Designing a nanobody against an acyl carrier protein

The target is an acyl carrier protein from Arcobacteraceae, one of a family of small proteins that carry growing acyl chains between enzymes. The binding site spans short helices and the loops beside them.

Target sequence: MENVDKRVLKVLKSINSIGNFENSNNFLVDGLVDSLDIIRLITLLETEFEISINALDIVPENFDSINSIIKLINSKN

Starting nanobody: QVQLQESGGGLVQPGGSLRLSCAASGSISDIIGIGWYRQPPGKQREWVATILIDGRTEYADSVKGRFAISRDNAKNTVYLQMNDLKPEDTAVYYCNAVTIFSRSWGQGTQVTVSS

Predicted structure:
């Protein structure tokens, strides 16, 4: 298994290099990313994992934690 | 937090056009995207189109080439231009705002395509 969690964390750190994503239960509530960051995150995840994220996937629950992002990525493979 | 008001529905003949409007107010700075959904009589609500804050648009296959979604940032309004309307497009049309915390729905506007 590739280190998907580390690859997701790398993408998140490229958006907010000082964010404590590893210890957050909700990036949005904790203020680690904002609305424009979500759009940028989608683009970076599509590139990193060679997936397509559709408009219906763009809900806060899919992007609020590392585990949520991993679940979304896995749903596309 | 976000309030949405749809307008522009009505009765139109097959092949006709309508433009729906979705005016947003309240905590609009949190909006990630605005989408249109529809609920045909006796059927489940289905997705139609979405526009994201960066301008990216997506459409359901059933409306591609006939419907166009757009945004007027000065008016905080999203439009759905519906061309070449068919009886199967008959539905209550809802706009939906996706914010960083939740989704918000409007009250809906009826579109009826009938001879």
């Amino acid at each position: 298994m590739e280190n998907v969690d580390k690859r997701v964390l790398k993408v998140l750190k490229s958006i907010n290099s000082i964010g404590n994503f590893e210890n957050s239960n909700n990036f949005l509530v904790d203020g680690l990313v904002d609305s424009l960051d979500i759009i940028r995150l989608i683009t970076l995840l599509e590139t990193e994992f060679e997936i397509s994220i559709n408009a219906l996937d763009i809900v806060p629950e899919n992007f609020d934690s590392i585990n949520s992002i991993i679940k979304l990525i896995n749903s596309k493979n | 937090q976000v309030q949405l008001q749809e307008s522009g529905g009505g009765l139109v003949q097959p092949g006709g056009s309508l433009r729906l409007s979705c005016a947003a107010s309240g905590s609009i700075s949190d909006i990630i995207g605005i989408g249109w959904y529809r609920q045909p009589p006796g059927k489940q609500r289905e997705w139609v189109a979405t526009i994201l804050i960066d301008g990216r648009t997506e459409y359901a296959d059933s409306v591609k080439g006939r419907f166009a979604i757009s945004r007027d940032n000065a008016k905080n309004t999203v439009y759905l231009q519906m061309n070449d309307l068919k009886p199967e497009d008959t539905a209550v049309y809802y706009c939906n705002a996706v914010t960083i915390f939740s989704r918000s729905w409007g009250q809906g506007t009826q579109v009826t395509v009938s001879s």

The structures and binding effects described here may be plausible, but all are predictions and none is measured. Residues are numbered sequentially along each chain, not by an antibody scheme, and belong to the binder unless marked as the target's. Each mutant is made from, and compared with, the template, meaning the best design so far.

1. The I100->L variant of the binder is predicted to gain affinity. In CDR3, isoleucine lies against target L28 and S35, whereas leucine lies against target D34 and S35, and R103 now reaches target V59. Leucine is equally hydrophobic but branches farther from the backbone, which may suit this surface better. This mutant becomes the template.

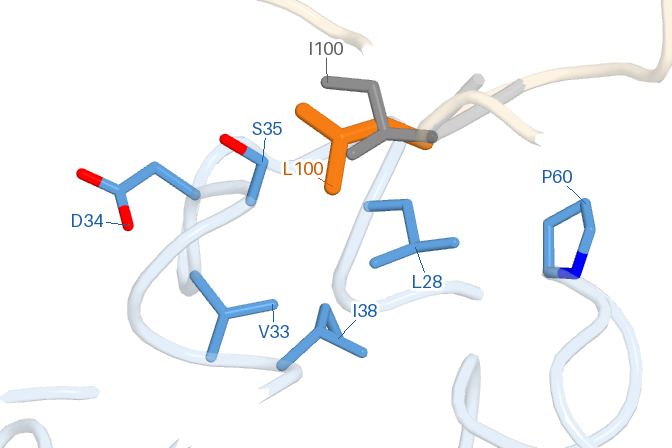
I100->L among target L28, D34, S35 and neighbours, with the old side chain gray, the new one orange and target residues blue. Each close-up shows one of several predicted models, with close polar atoms joined by dashes; the text follows the consensus of the predictions, so the two can differ.

2. Looking at I31->Y, the computed binding verdict is strongly unfavorable. I31, in CDR1, only grazes target S35, and the mutant cannot be placed reliably on the target. Perhaps the large ring disturbs the loop's shape.

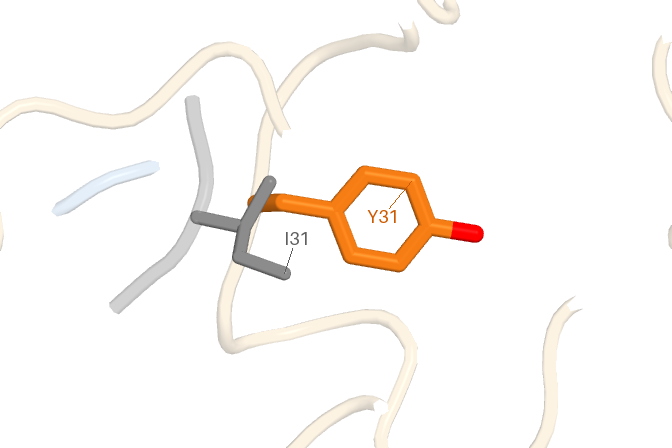
I31->Y, with no target residue near enough to draw.

3. Were the binder to take on I32->Y, the expected result would be a large loss of binding. I32 of CDR1 nestles against target S35 and I38, a spot that may be too tight for tyrosine. The mutant's placement is too uncertain to confirm this.

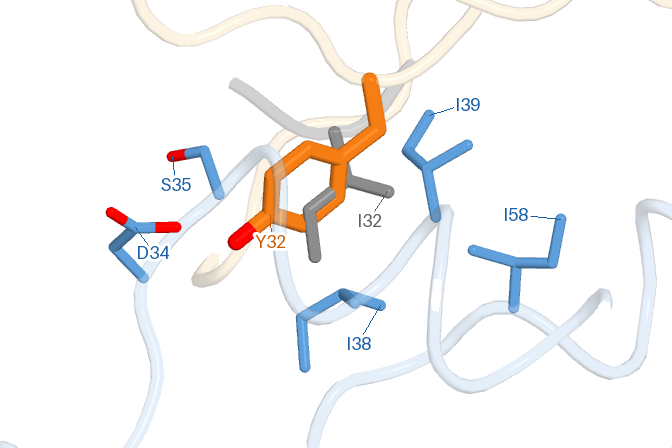
I32->Y beside target S35, I38, I39 and I58.

4. Once G33->S is introduced, the nanobody is predicted to become a tighter binder. Neither residue at this CDR1 position keeps steady contact with the target, so the contacts offer no explanation. Serine is less flexible than glycine and might steady neighbouring I32. The mutation joins the template.

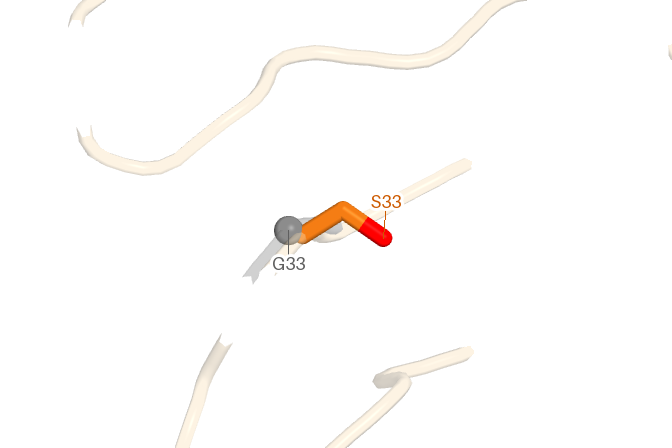
G33->S, with no target residue in drawing range.

5. With S102->E in place, modelled binding is about the same as for the template. Both side chains merely brush target P60 from CDR3, and the added charge finds no partner. The template keeps serine.

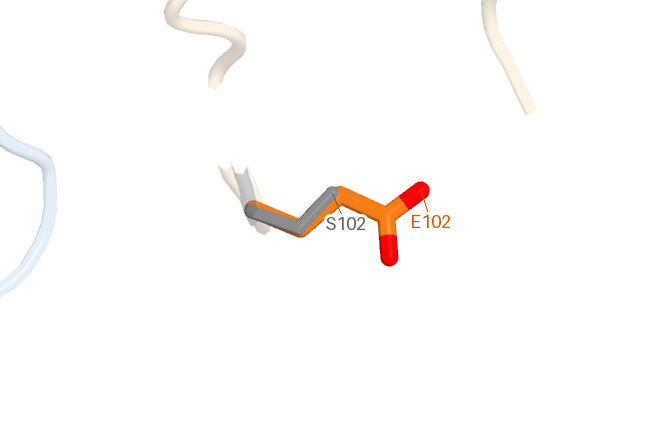
S102->E, with no target residue close enough to show.

6. The R56->N + V98->G variant is predicted to lose much of its affinity. R56, in CDR2, hydrogen-bonds to target T43 and forms a salt bridge with target E46, while V98, in CDR3, lightly touches target I58, V59 and P60. The mutant has no dependable bound arrangement. Short, neutral asparagine cannot make that salt bridge, and glycine may loosen CDR3, so either mutation could be responsible.

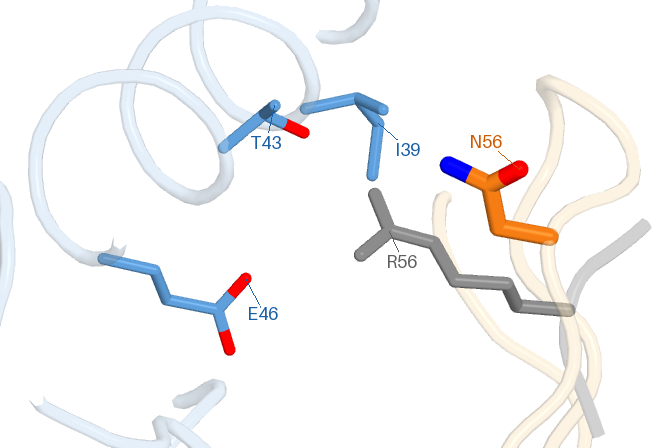
R56->N near target I39, T43 and E46.

7. Looking at I28->V, the predicted verdict on binding is neutral. This CDR1 position has no lasting target contact with either residue, so trimming a carbon seems to matter little. The template is unchanged.

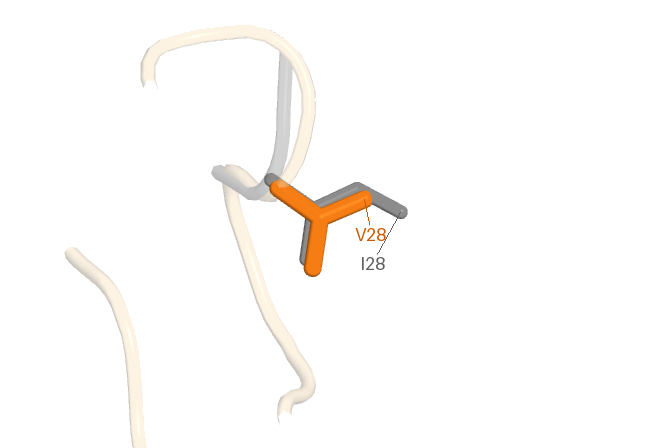
I28->V, with no target residue near enough to appear.

8. Were the binder to take on S29->H + L100->F, a large loss of binding would be expected. The backbone hydrogen bond between S29 of CDR1 and target S35 gives way to a faint touch. F100 leaves target D34 and S35 for target L28, V33, I38 and P60. Those hydrophobic partners look apt for a ring, but the pair may displace both loops from target S35. The two effects cannot be separated.

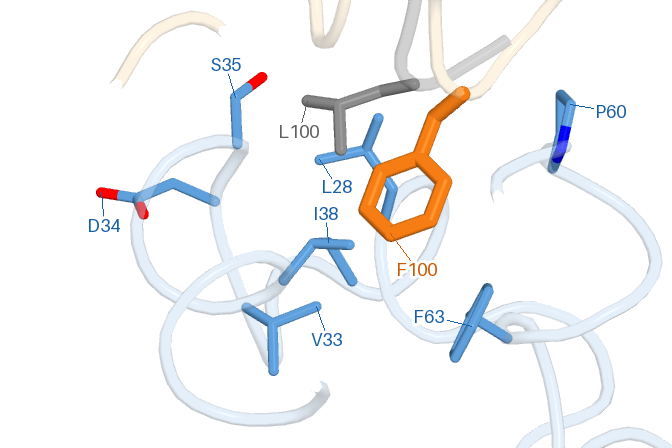
L100->F among target L28, V33, D34, S35, I38 and P60.

9. Once L100->R is introduced, the model makes the nanobody a weaker binder. Arginine still lies along target D34 and S35 and adds a hydrogen bond to the backbone of target V33, while D30 gains a backbone hydrogen bond to target S35. The cost of partly burying a charge, with no salt bridge in return, may outweigh these gains.

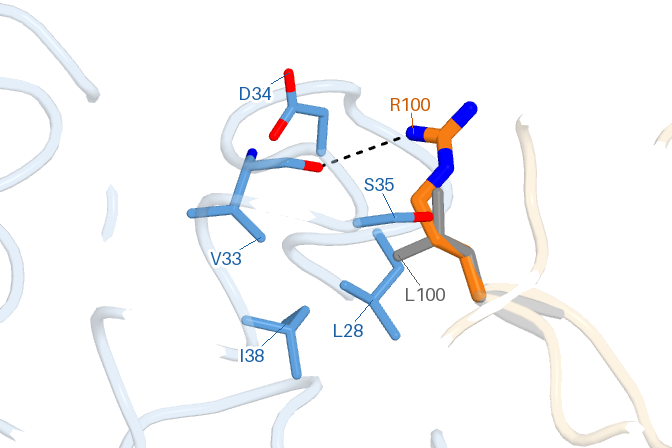
L100->R beside target V33, D34 and S35.

10. With L52->V in place, predicted binding is far weaker than for the template. L52, in CDR2, spans target I39 and I58. The shorter valine keeps target I58 but exchanges target I39 for target A55. R56 gains contacts with target A55, I58 and the backbone of target I53, while I32 loses target S35 and I38, and the binder's own I53 loses target S35. Leucine's reach appears to keep the whole interface in register.

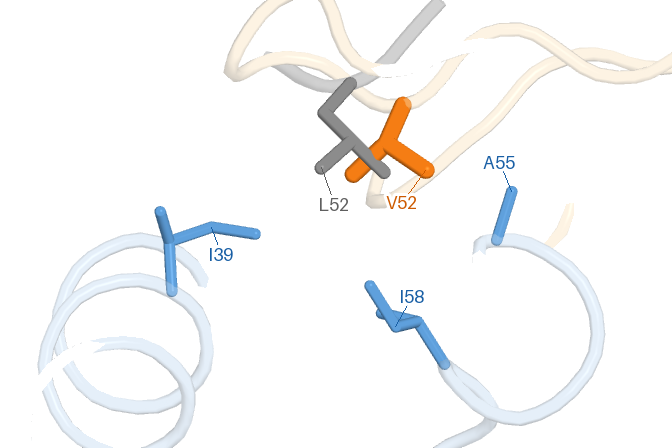
L52->V with target I39, A55 and I58.

11. The I53->V + F101->L variant loses affinity in the prediction. I53 of CDR2 covers target S35, L36 and I39, but valine reaches only target I39. In CDR3, L101 retains phenylalanine's contact with target L28 and adds target V29. Reduced coverage of the target helix is a plausible cause, though neither mutation is tested alone.

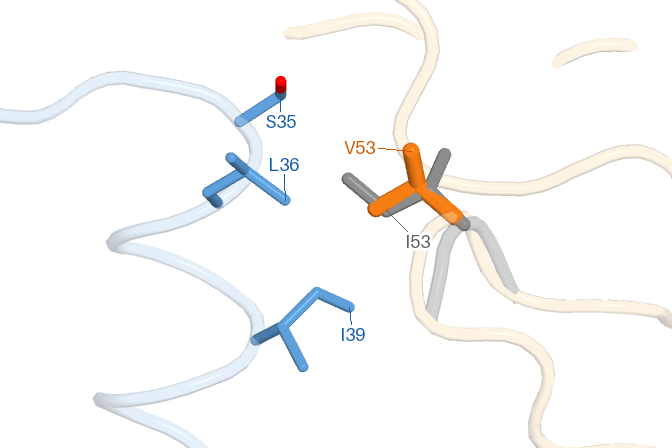
I53->V against target S35, L36 and I39.

12. Looking at S102->G + R103->Q, the computed binding verdict is favorable. Position 102 still just skims target P60. Next to it in CDR3, R103 rests on target V59 and forms a salt bridge with target E61, whereas glutamine only grazes target V59. Fewer contacts do not explain a gain, although glycine might let the loop settle more comfortably. Both mutations enter the template, with neither credited alone.

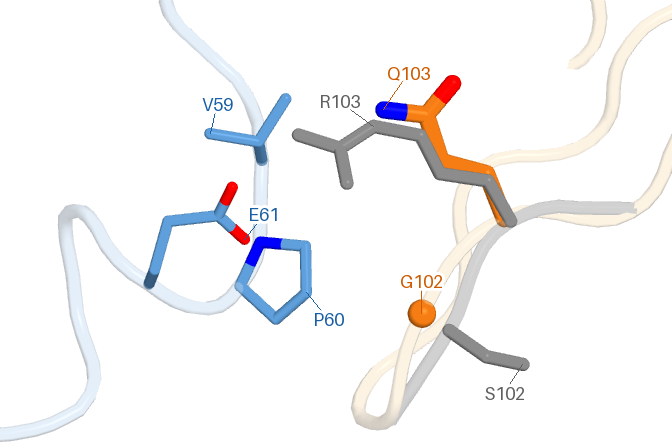
S102->G + R103->Q near target V59, P60 and E61.

13. Were the updated template to take on I32->Y, the predicted result would again be a large loss of binding. This time the ring can be placed: it keeps target S35 and I38 and extends to target I39 and I58, while framework W47 gains target A55. Since L52 also uses target I39 and I58, crowding is a possible reason. More contact need not mean a better fit.

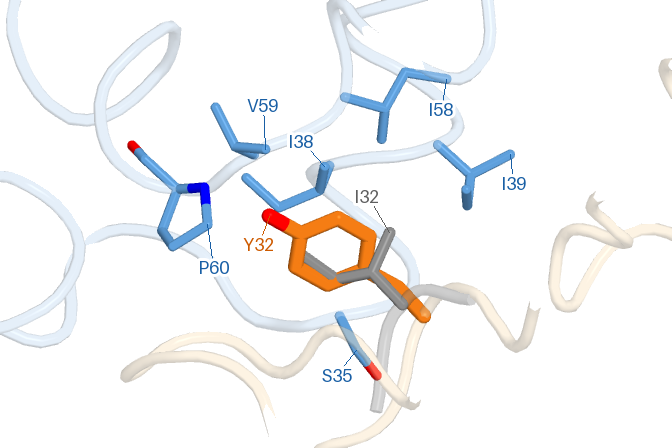
I32->Y among target S35, I38, I39 and I58.

14. Once E58->M is introduced, the nanobody is expected to bind neither more tightly nor more weakly. Methionine keeps this CDR2 position against target N54 and A55 but loses the hydrogen bond to the backbone of target A55, and R56 loses its bond to target T43. Framework Y37 and W47 gain contact with target L56 and A55, respectively, so hydrophobic packing may offset the polar losses. The template keeps glutamate.

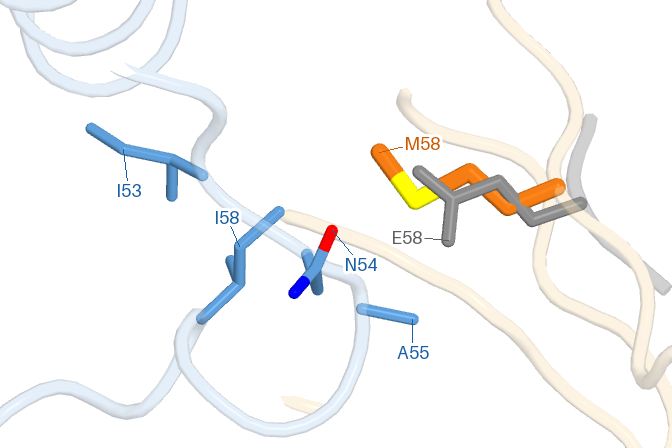
E58->M beside target I53, N54, A55 and I58.

15. With G102->L in place, computed binding is weaker than for the template. Leucine, like glycine, hardly meets target P60. It may restrict the loop or leave a greasy side chain exposed, but the contacts do not say.

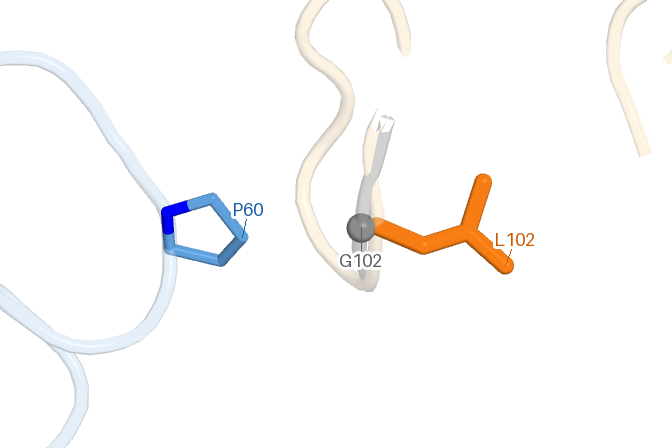
G102->L next to target P60.

16. The D30->R variant is predicted to lose affinity. Both residues make only glancing contact with target S35 from CDR1. The charge reversal could affect the loop itself, as no contact change accounts for the loss.

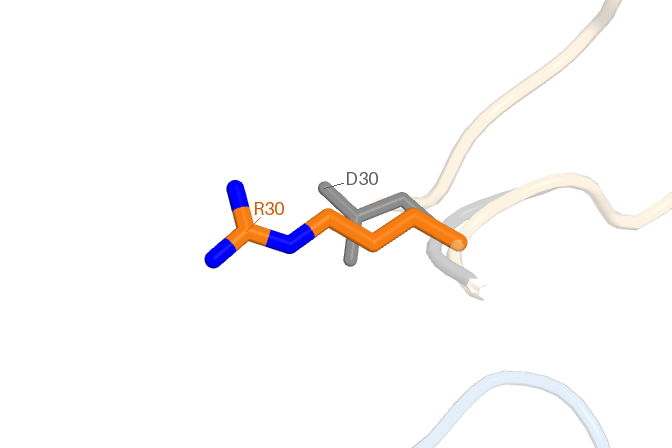
D30->R, with no target residue within drawing distance.

17. Looking at D30->S + G102->D, the modelled binding verdict is unfavorable. The faint contacts, position 30 with target S35 and position 102 with target P60, persist. Losing aspartate in CDR1 or glycine in CDR3 might alter loop shape, but the cause is unresolved.

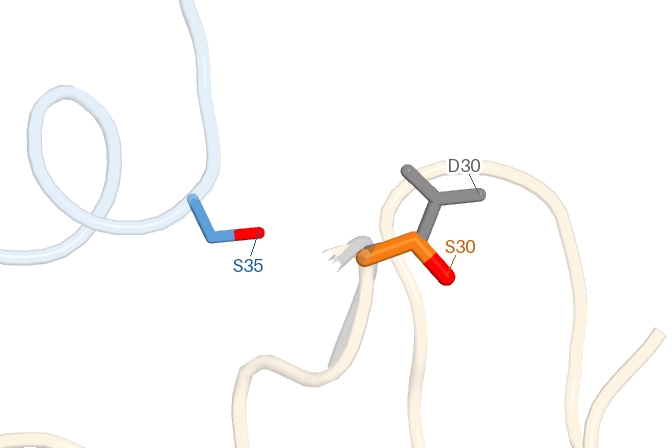
D30->S near target S35.

18. Were the binder to take on I31->F, the predicted result would be a large loss of binding. Phenylalanine gives up isoleucine's light touch on target S35. S29 loses its backbone hydrogen bond to target S35, L100 loses that residue too, and F101 leaves target L28. D30 gains a backbone hydrogen bond to target S35 and Y37 reaches target L56, apparently too little to compensate. Together with the tyrosine mutant, this suggests that a ring here upsets the arrangement of CDR1 and CDR3.

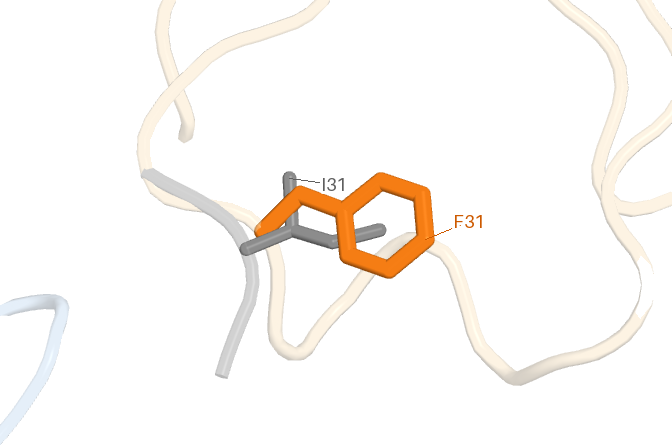
I31->F, with no target residue close enough to draw.

19. Once D30->G + F101->L is introduced, the nanobody is predicted to become a weaker binder. Position 30 still brushes target S35, but S29 loses its backbone hydrogen bond there, and L101 leaves target L28 for a slight touch on target P60. A looser CDR1, a smaller CDR3 side chain, or both could be the cause.

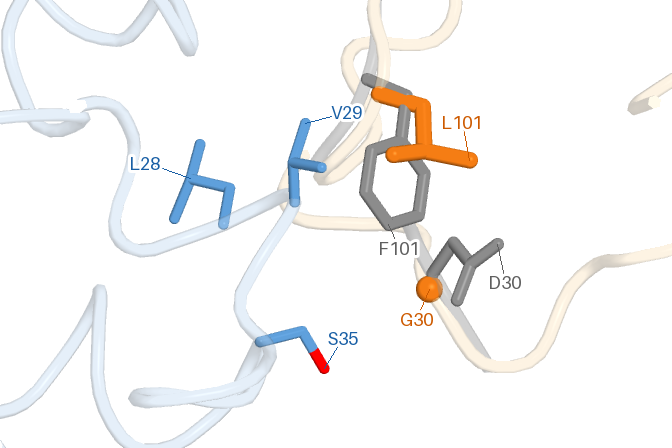
D30->G + F101->L near target L28, V29 and S35.

The best design is mutant 12, which carries G33->S + I100->L + S102->G + R103->Q. It is predicted to bind far better than the starting nanobody, with a confidently modelled interface.

Final sequence: QVQLQESGGGLVQPGGSLRLSCAASGSISDIISIGWYRQPPGKQREWVATILIDGRTEYADSVKGRFAISRDNAKNTVYLQMNDLKPEDTAVYYCNAVTLFGQSWGQGTQVTVSS

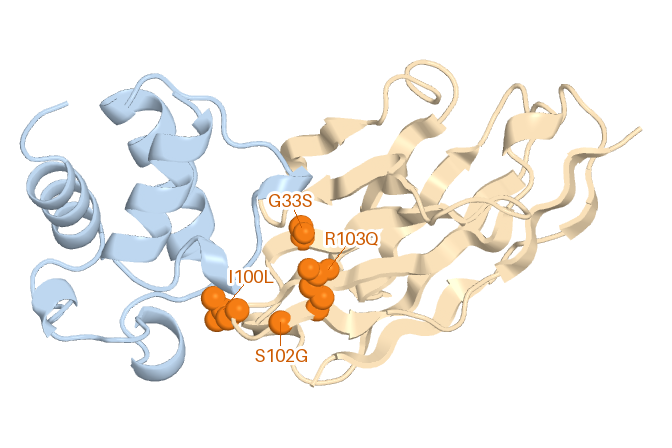
The final complex, with the target pale blue, the binder pale orange and side chains that differ from the start as orange spheres.

Against this target, the predictions favor medium-sized aliphatic side chains at the centre: I32 on target S35 and I38, L52 across target I39 and I58, I53 along target S35, L36 and I39, and L100 on target D34 and S35. They also favor keeping F101 on target L28, the S29 backbone bond to target S35, and the long, positive R56 facing target T43 and E46, although these and I53 are changed only in pairs. W47, T50 and D54 contact target L56, A55 and I39, respectively, but are untested. Position 58 accepts glutamate or methionine beside target N54 and A55.

Away from close contact, the predictions favor I31, D30, S33 and the G102 and Q103 pair. They disfavor aromatic rings at 31 or 32, shortening 52 to valine, arginine at 30 or 100, and leucine at 102. Throughout, a side chain that preserves the fit of the loops tends to do better than one that merely adds contacts.